Q: What is the target, and where does the binder sit?

A: It is ubiquitin-conjugating enzyme E2 C. A helical minibinder covers a largely hydrophobic site formed by the target's first helix and the neighboring strand and loops.

Q: Here is the target sequence: RCTPAWQELMTLMMSGDKGISAFPESDNLFKCIGTIHGAAGTGYEGLRYKLSLEFPSGYPYNAPTVQFLTPCYHPNVDTQGDICLDILKDKWSALYDVRTILLSIQSLLGEPNMDSPLNTHAAELWKNPTAFKKYLQETYSKQVTSQEP

And here is the starting binder: PESPEELDKEFYQLMEEWKQQMKENADLISPEMREFFKEFLSIMERHYQKAEEPEEKERLVEELRPMLEMMKDYLKKLREERENQ

In silico complex, binder last:
Amino acid sequence: RCTPAWQELMTLMMSGDKGISAFPESDNLFKCIGTIHGAAGTGYEGLRYKLSLEFPSGYPYNAPTVQFLTPCYHPNVDTQGDICLDILKDKWSALYDVRTILLSIQSLLGEPNMDSPLNTHAAELWKNPTAFKKYLQETYSKQVTSQEP
Amino acid sequence: PESPEELDKEFYQLMEEWKQQMKENADLISPEMREFFKEFLSIMERHYQKAEEPEEKERLVEELRPMLEMMKDYLKKLREERENQ
């Protein structure tokens, strides 16, 4: 049985989509590491996030588990890195691939779903874009840049 | 493939072709894409060397073969785009 996710990684890397990429995990054939850059014109511009994608045995009929590895302050992301996004749950389709997943999450960063946020502090602060951006940049600097050697 | 020796021969021939494609097309491959191709091949080799069963090795060869063809098609497209600019 092949690892169809690796062909999806090749397809993604060959597509030339700006601001997303994915690499295979060194010793786990069913896991990859995605990278998302915040889109221009959003508060996330200039920020970079790594995510883990883990493919279950039922993939592509079952959604992969996707989790932020880089701490991400966002209304739909919790402190464990879990993401509330419908295509990862009840709207998953077997036709989706790694590229679709990463593009959808990149889009979510700039367009949160405010109906049932995982992070209510972020959802409230989102109402003030200048304050949100300031807090986001400060927390990113603290939690991400300070942990690098 | 009928024998372990023939399976090994095919696997390492595919790996050498992969490396040759990277070398021959270095001017077309972005630094990130080069890192991706290098990392992928490194992981494939490690798993092939750790594989104990012929079926496991055969599976890895069957995965590498189409991946090499995808790489070659991609590089051909890039070269044609440069020539047609």

How do they meet?

A: All structures and outcomes here are computed predictions, not measurements. Binder helices 2 and 3 surround target Trp6, Met10, Met13 and Met14, while helix 2 also reaches target Phe23 and the loop around Asp27.

Q: What do M67H and M70I do in helix 3?

A: Predicted binding is far weaker. Both methionines originally touch target Gln7 and Met10, and binder Met67 also meets target Trp6. The mutant cannot be placed reliably, so its contacts offer no explanation.

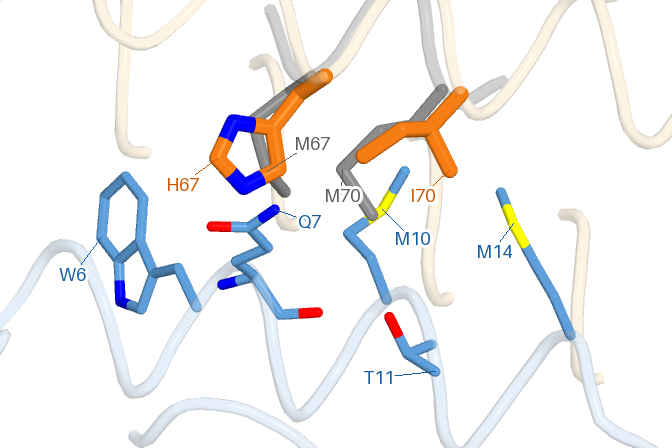
M67H and M70I are shown near target Trp6, Gln7 and Met10, with old side chains gray, new ones orange and target residues blue. Throughout, dashed lines are the polar contacts of just the one model drawn; the text goes by what most predictions agree on, which may be fewer bonds.

Q: What about S30R in a loop and M33L in helix 2?

A: This mutant ranks higher and becomes the current lead. Binder Ser30 has no lasting contact, whereas Arg30 hydrogen-bonds to the target's Met13 backbone. Leucine keeps methionine's contacts with target Met13 and Met14. Arginine's reach may matter, but neither edit is isolated.

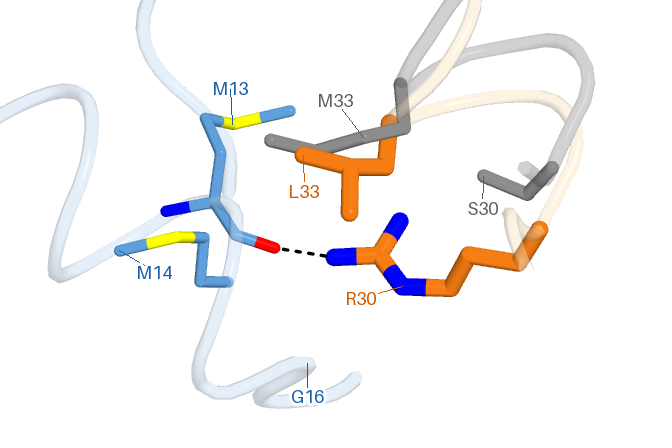
S30R and M33L appear beside target Met13, Met14 and Gly16.

Q: From there, how do H47N and Y74H fare?

A: Predicted affinity is about unchanged. Binder position 47, in helix 2, gives up target Ser26 and Leu29 and only grazes Asp27. In helix 3, His74 still touches target Met14 without tyrosine's backbone hydrogen bond. Neither edit is kept.

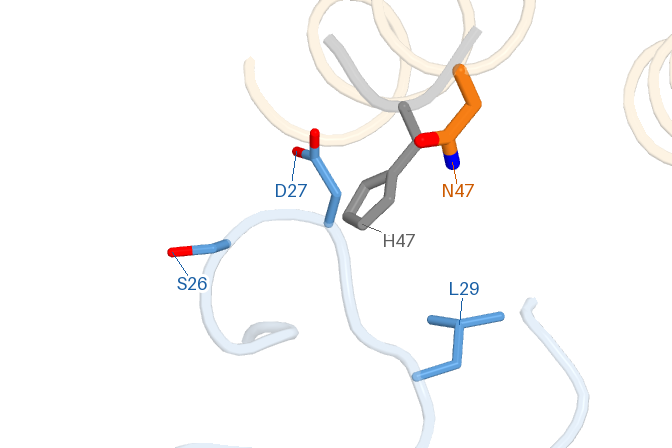
H47N is shown with target Ser26, Asp27 and Leu29.

Q: And M70I with Y74F?

A: They rank level with the current lead, which stays. Binder Ile70 retains target Gln7 and Met10 but loses Met14, while Phe74 touches target Met14 without a hydrogen bond. Tolerance of M70I here points toward M67H as the earlier problem.

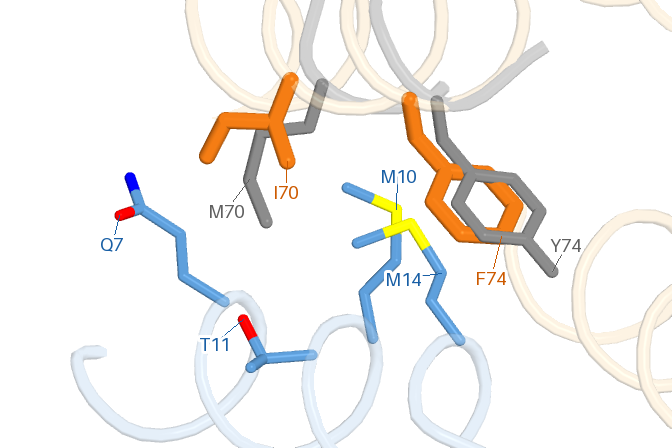
M70I and Y74F appear near target Gln7, Met10 and Met14.

Q: What follows from E32Y and L33M in helix 2?

A: The calculation strongly disfavors them. Binder position 32 loses its hydrogen bond to target Ser21, position 33 loses target Met14, and binder Arg30 releases the target backbone. Leucine may help seat this end of the helix, though tyrosine's bulk could also be responsible.

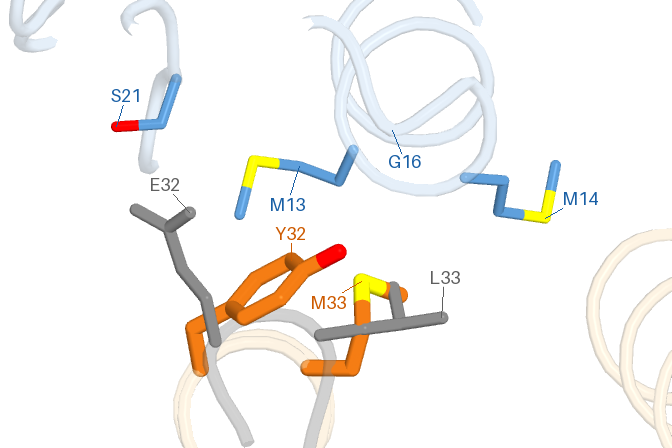
E32Y and L33M are drawn with target Met13, Met14 and Ser21.

Q: Further along, what about E35L and F36V?

A: Predicted affinity is much lower. Binder Phe36 nestles among target Leu9, Met10, Met13, Phe23 and Pro24. The smaller valine misses Leu9 and Pro24, probably underfilling this patch. Binder Leu35 still meets target Phe23.

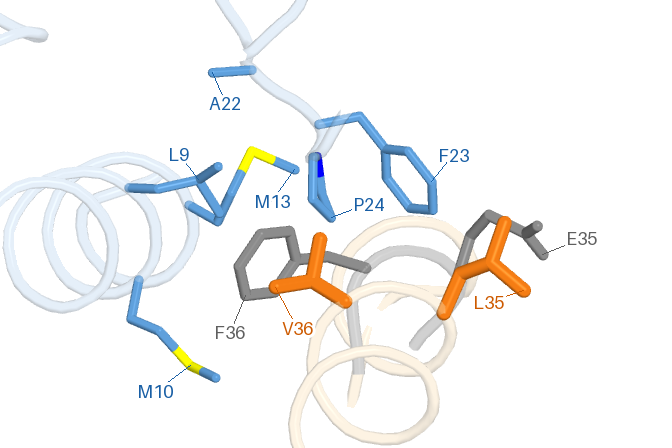
E35L and F36V appear with target Leu9, Met13, Phe23 and Pro24.

Q: How do M71I and Y74M compare?

A: These helix 3 edits are expected to hurt. They keep their respective contacts with target Met10 and Met14, but tyrosine's hydrogen bond disappears. Since histidine and phenylalanine manage without that bond, losing the ring is a likelier cause, as is changing binder Met71.

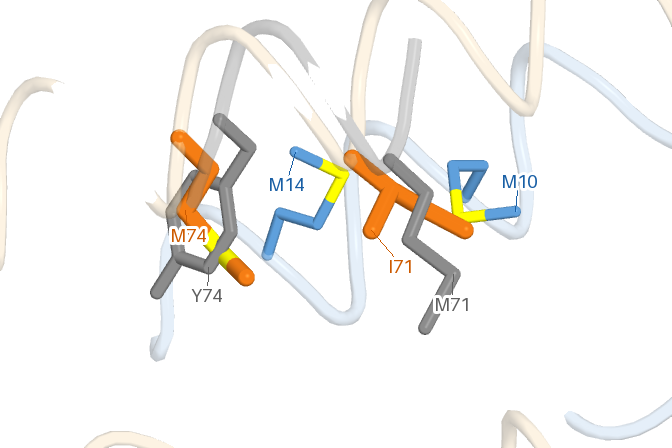
M71I and Y74M are shown beside target Met10 and Met14.

Q: What about E32L with E63V in helix 3?

A: Predicted binding is similar, so neither carries forward. Binder Leu32 trades the bond to target Ser21 for contact with Phe23, suggesting that bond is dispensable. Binder Val63 touches target Thr3 and Trp6, as glutamate does.

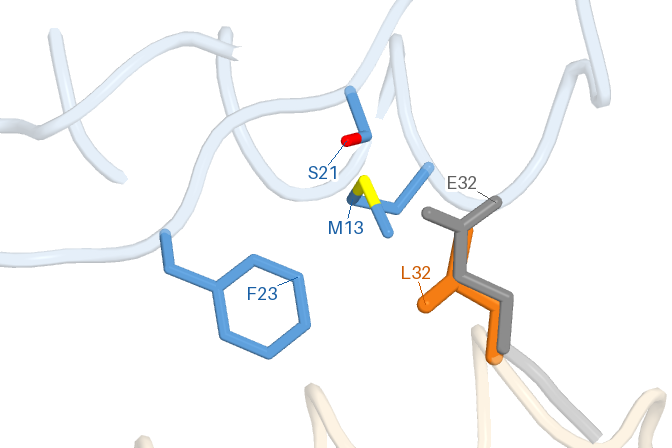
E32L is drawn with target Met13, Ser21 and Phe23.

Q: And F40K in helix 2 with R59H in helix 3?

A: The mutant ranks lower. Binder Lys40 keeps target Trp6 and adds Met10, but a charge probably suits these nonpolar neighbors less than a ring does. Binder His59 loses arginine's faint contact with target Arg1.

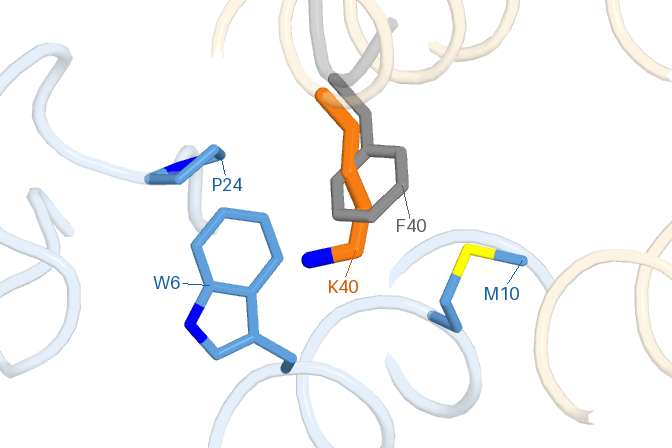
F40K appears near target Trp6, Met10 and Pro24.

Q: What happens with F36A and E39I?

A: Predicted binding is much weaker. Binder Ala36 retains only target Met13 and Phe23, while Ile39, like glutamate, meets target Phe23. Binder Phe40 picks up target Leu9 and Met10, apparently without making up for the missing ring.

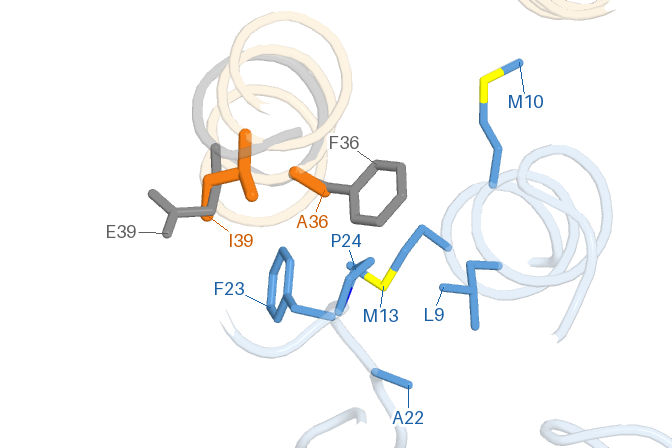
F36A and E39I are shown with target Leu9, Met10, Met13 and Phe23.

Q: How about R59Y and M70T?

A: The calculation has no real preference, and the current lead stands. Binder Tyr59 gains a hydrogen bond to the target's Cys2 backbone, and binder Thr70 gains one to target Gln7. Lost nonpolar contacts with target Met10 and Met14 may offset them.

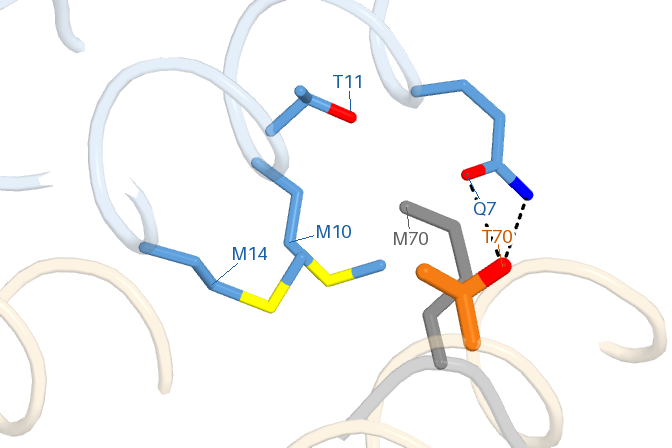
M70T is drawn beside target Gln7, Met10 and Met14.

Q: What do I43L in helix 2 and Y74N do?

A: Predicted affinity is lower. Binder Leu43 adds target Trp6 to isoleucine's contacts, while Asn74 touches target Met14 but loses the backbone bond. This again suggests that a ring at position 74 suits that methionine.

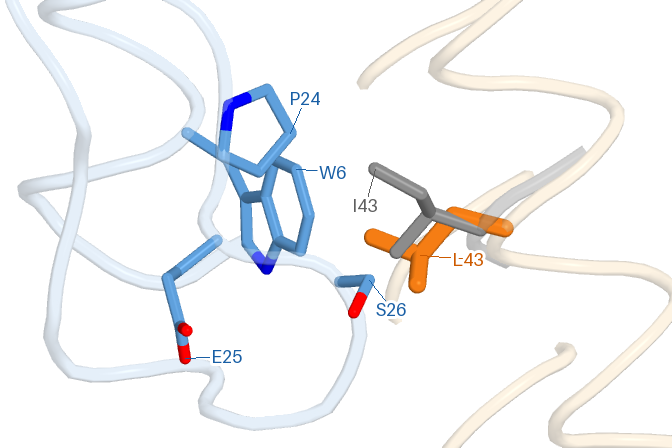
I43L appears with target Trp6, Pro24 and Ser26.

Q: And R59I with E63W?

A: They are expected to make little difference and are not kept. Binder Trp63 leaves target Trp6 and spreads onto Pro4, Leu29 and Phe30, while binder Ile59 makes no persistent contact. The broader coverage brings no evident gain.

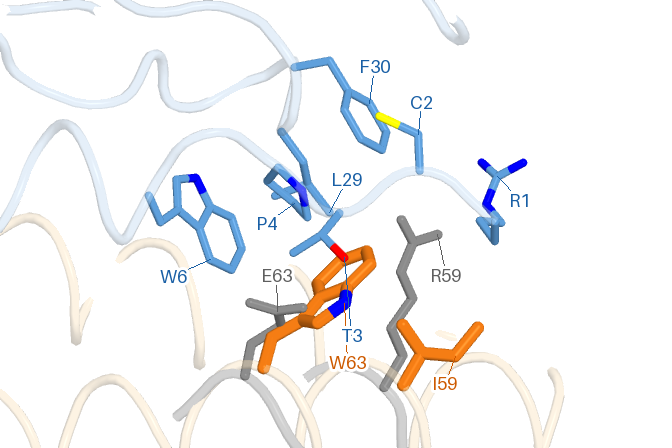
R59I and E63W are shown near target Thr3, Pro4, Leu29 and Phe30.

Q: What about F36Y and I43Q?

A: This mutant ranks far lower. Binder Tyr36 loses target Pro24, gains Trp6 and hydrogen-bonds to the Met10 backbone. Binder Gln43 bonds to the target's Pro24 backbone. Burying these polar groups may cost more than their bonds return.

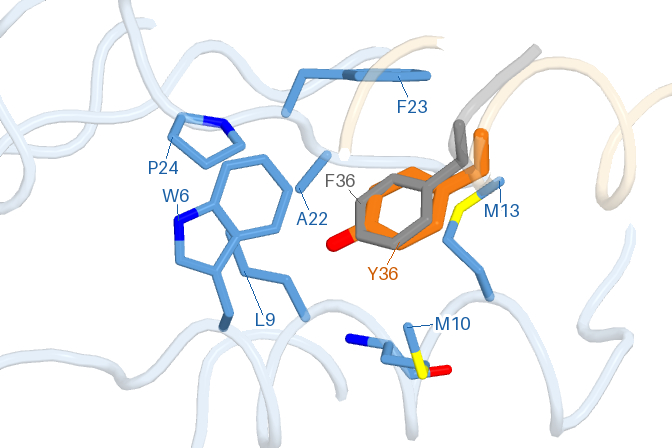
F36Y is drawn among target Trp6, Met10, Met13 and Phe23.

Q: How do F36W and F40L fare?

A: Predicted affinity holds roughly steady, leaving the current lead in place. Binder Trp36 keeps most of phenylalanine's contacts and bonds to the target's Ala22 backbone. Binder Leu40 retains target Trp6 and adds Met10 and Pro24. Together they seem to preserve the hydrophobic cover.

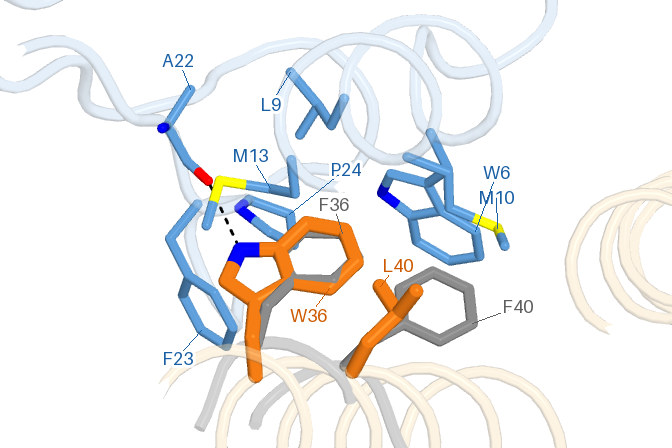
F36W and F40L appear with target Trp6, Met10, Ala22 and Phe23.

Q: And E35L with R59V?

A: The ranking hardly moves, and neither is adopted. Binder Leu35 rests against target Phe23 as glutamate does, and Val59 gives up only a glancing contact. That implicates F36V in the earlier mutant containing E35L.

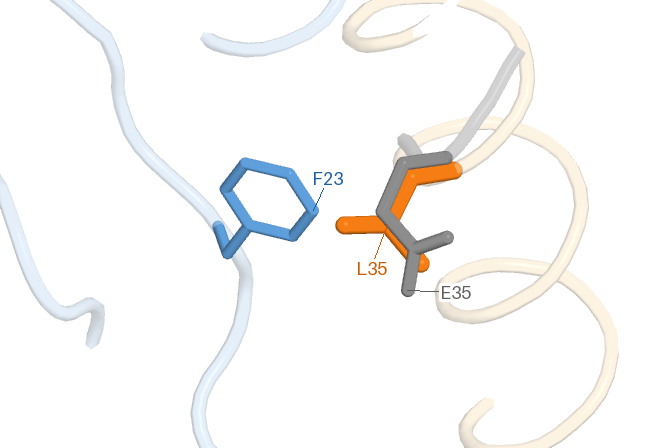
E35L is shown beside target Phe23.

Q: What about shortening two glutamates, with E32D and E63D?

A: Predicted binding is about the same, so the glutamates stay. Binder Asp32 keeps target Met13 but loses the Ser21 bond. Binder Asp63 keeps target Trp6 and exchanges Thr3 for Cys2. Neither position seems to need the extra length.

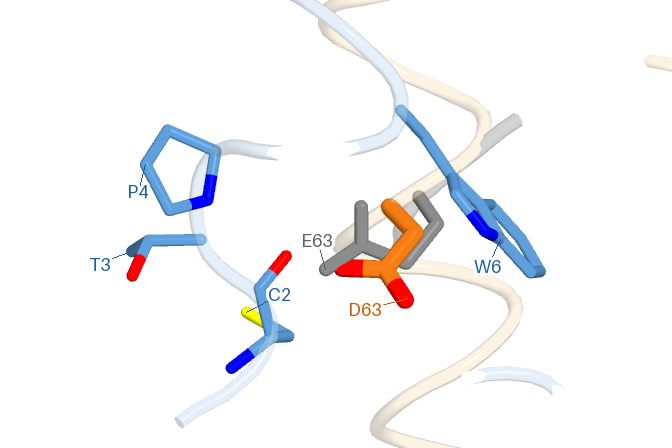
E63D is drawn near target Cys2, Thr3 and Trp6.

Q: What do F36L and E39D do?

A: They are expected to hurt greatly. Binder Leu36 exchanges target Pro24 for Trp6, and binder Asp39 now only brushes target Phe23 and Trp6. Hydrogen bonds to target Ser21 and Ser26 also vanish. Hydrophobicity alone may be insufficient at position 36, although aspartate could contribute.

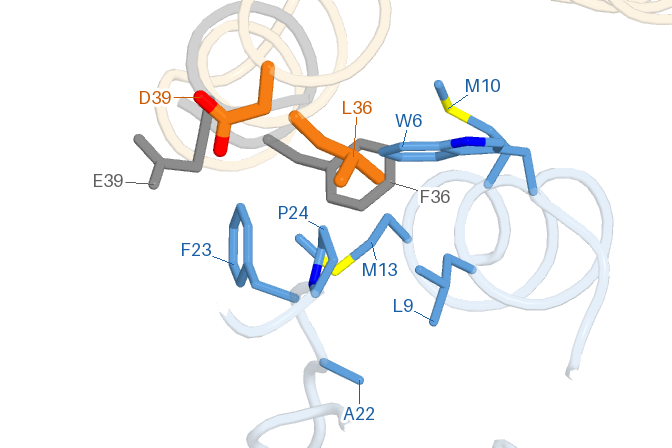
F36L and E39D appear with target Trp6, Met10, Phe23 and Pro24.

Q: How about I43L with H47N?

A: The calculation favors this mutant, making it the current lead. Binder Leu43 keeps target Pro24, leaves Ser26 and gains Trp6, Asp27 and Leu29. Binder Asn47 bonds to the backbone of target Asp27 instead of Ser26, and binder Lys50 gains a salt bridge to that aspartate. Neither edit brings a gain with its earlier partner, so they may fit this loop cooperatively, or the position 74 edits may mask a benefit.

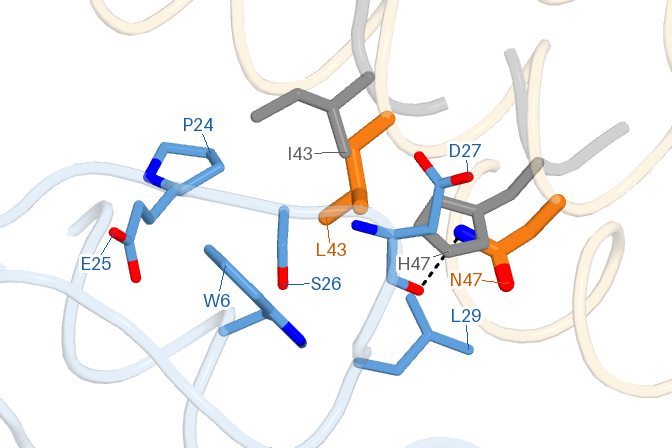
I43L and H47N are shown with target Trp6, Pro24, Asp27 and Leu29.

Q: Which design ranks highest overall?

A: The one carrying S30R, M33L, I43L and H47N, with stronger predicted binding than the start: PESPEELDKEFYQLMEEWKQQMKENADLIRPELREFFKEFLSLMERNYQKAEEPEEKERLVEELRPMLEMMKDYLKKLREERENQ

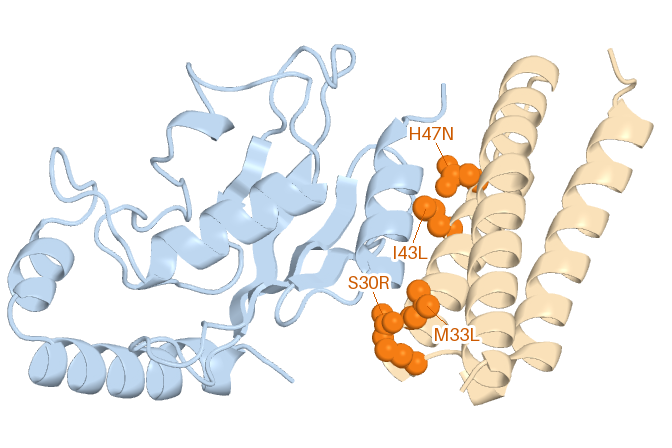
The final complex shows the target in pale blue and the binder in pale orange, with side chains changed from the start as orange spheres.

Q: What does this target want from a binder?

A: The predictions favor a hydrophobic center, with a large aromatic at binder position 36, a nonpolar residue at 40 against target Trp6, Met67 retained, and a ring at 74 against target Met14. At the edges, they favor binder Arg30 with Leu33 near target Met13, and binder Leu43 with Asn47 along the loop, where binder Arg46 and Lys50 pair with target Asp27. Binder positions 35, 59 and 63 appear tolerant.

They disfavor mutants with an aliphatic residue or tyrosine at 36, lysine at 40, histidine at 67, or E32Y with L33M. Because the edits come in pairs, these preferences remain inferences, but extra hydrogen bonds are not expected to make up for disturbing the hydrophobic center.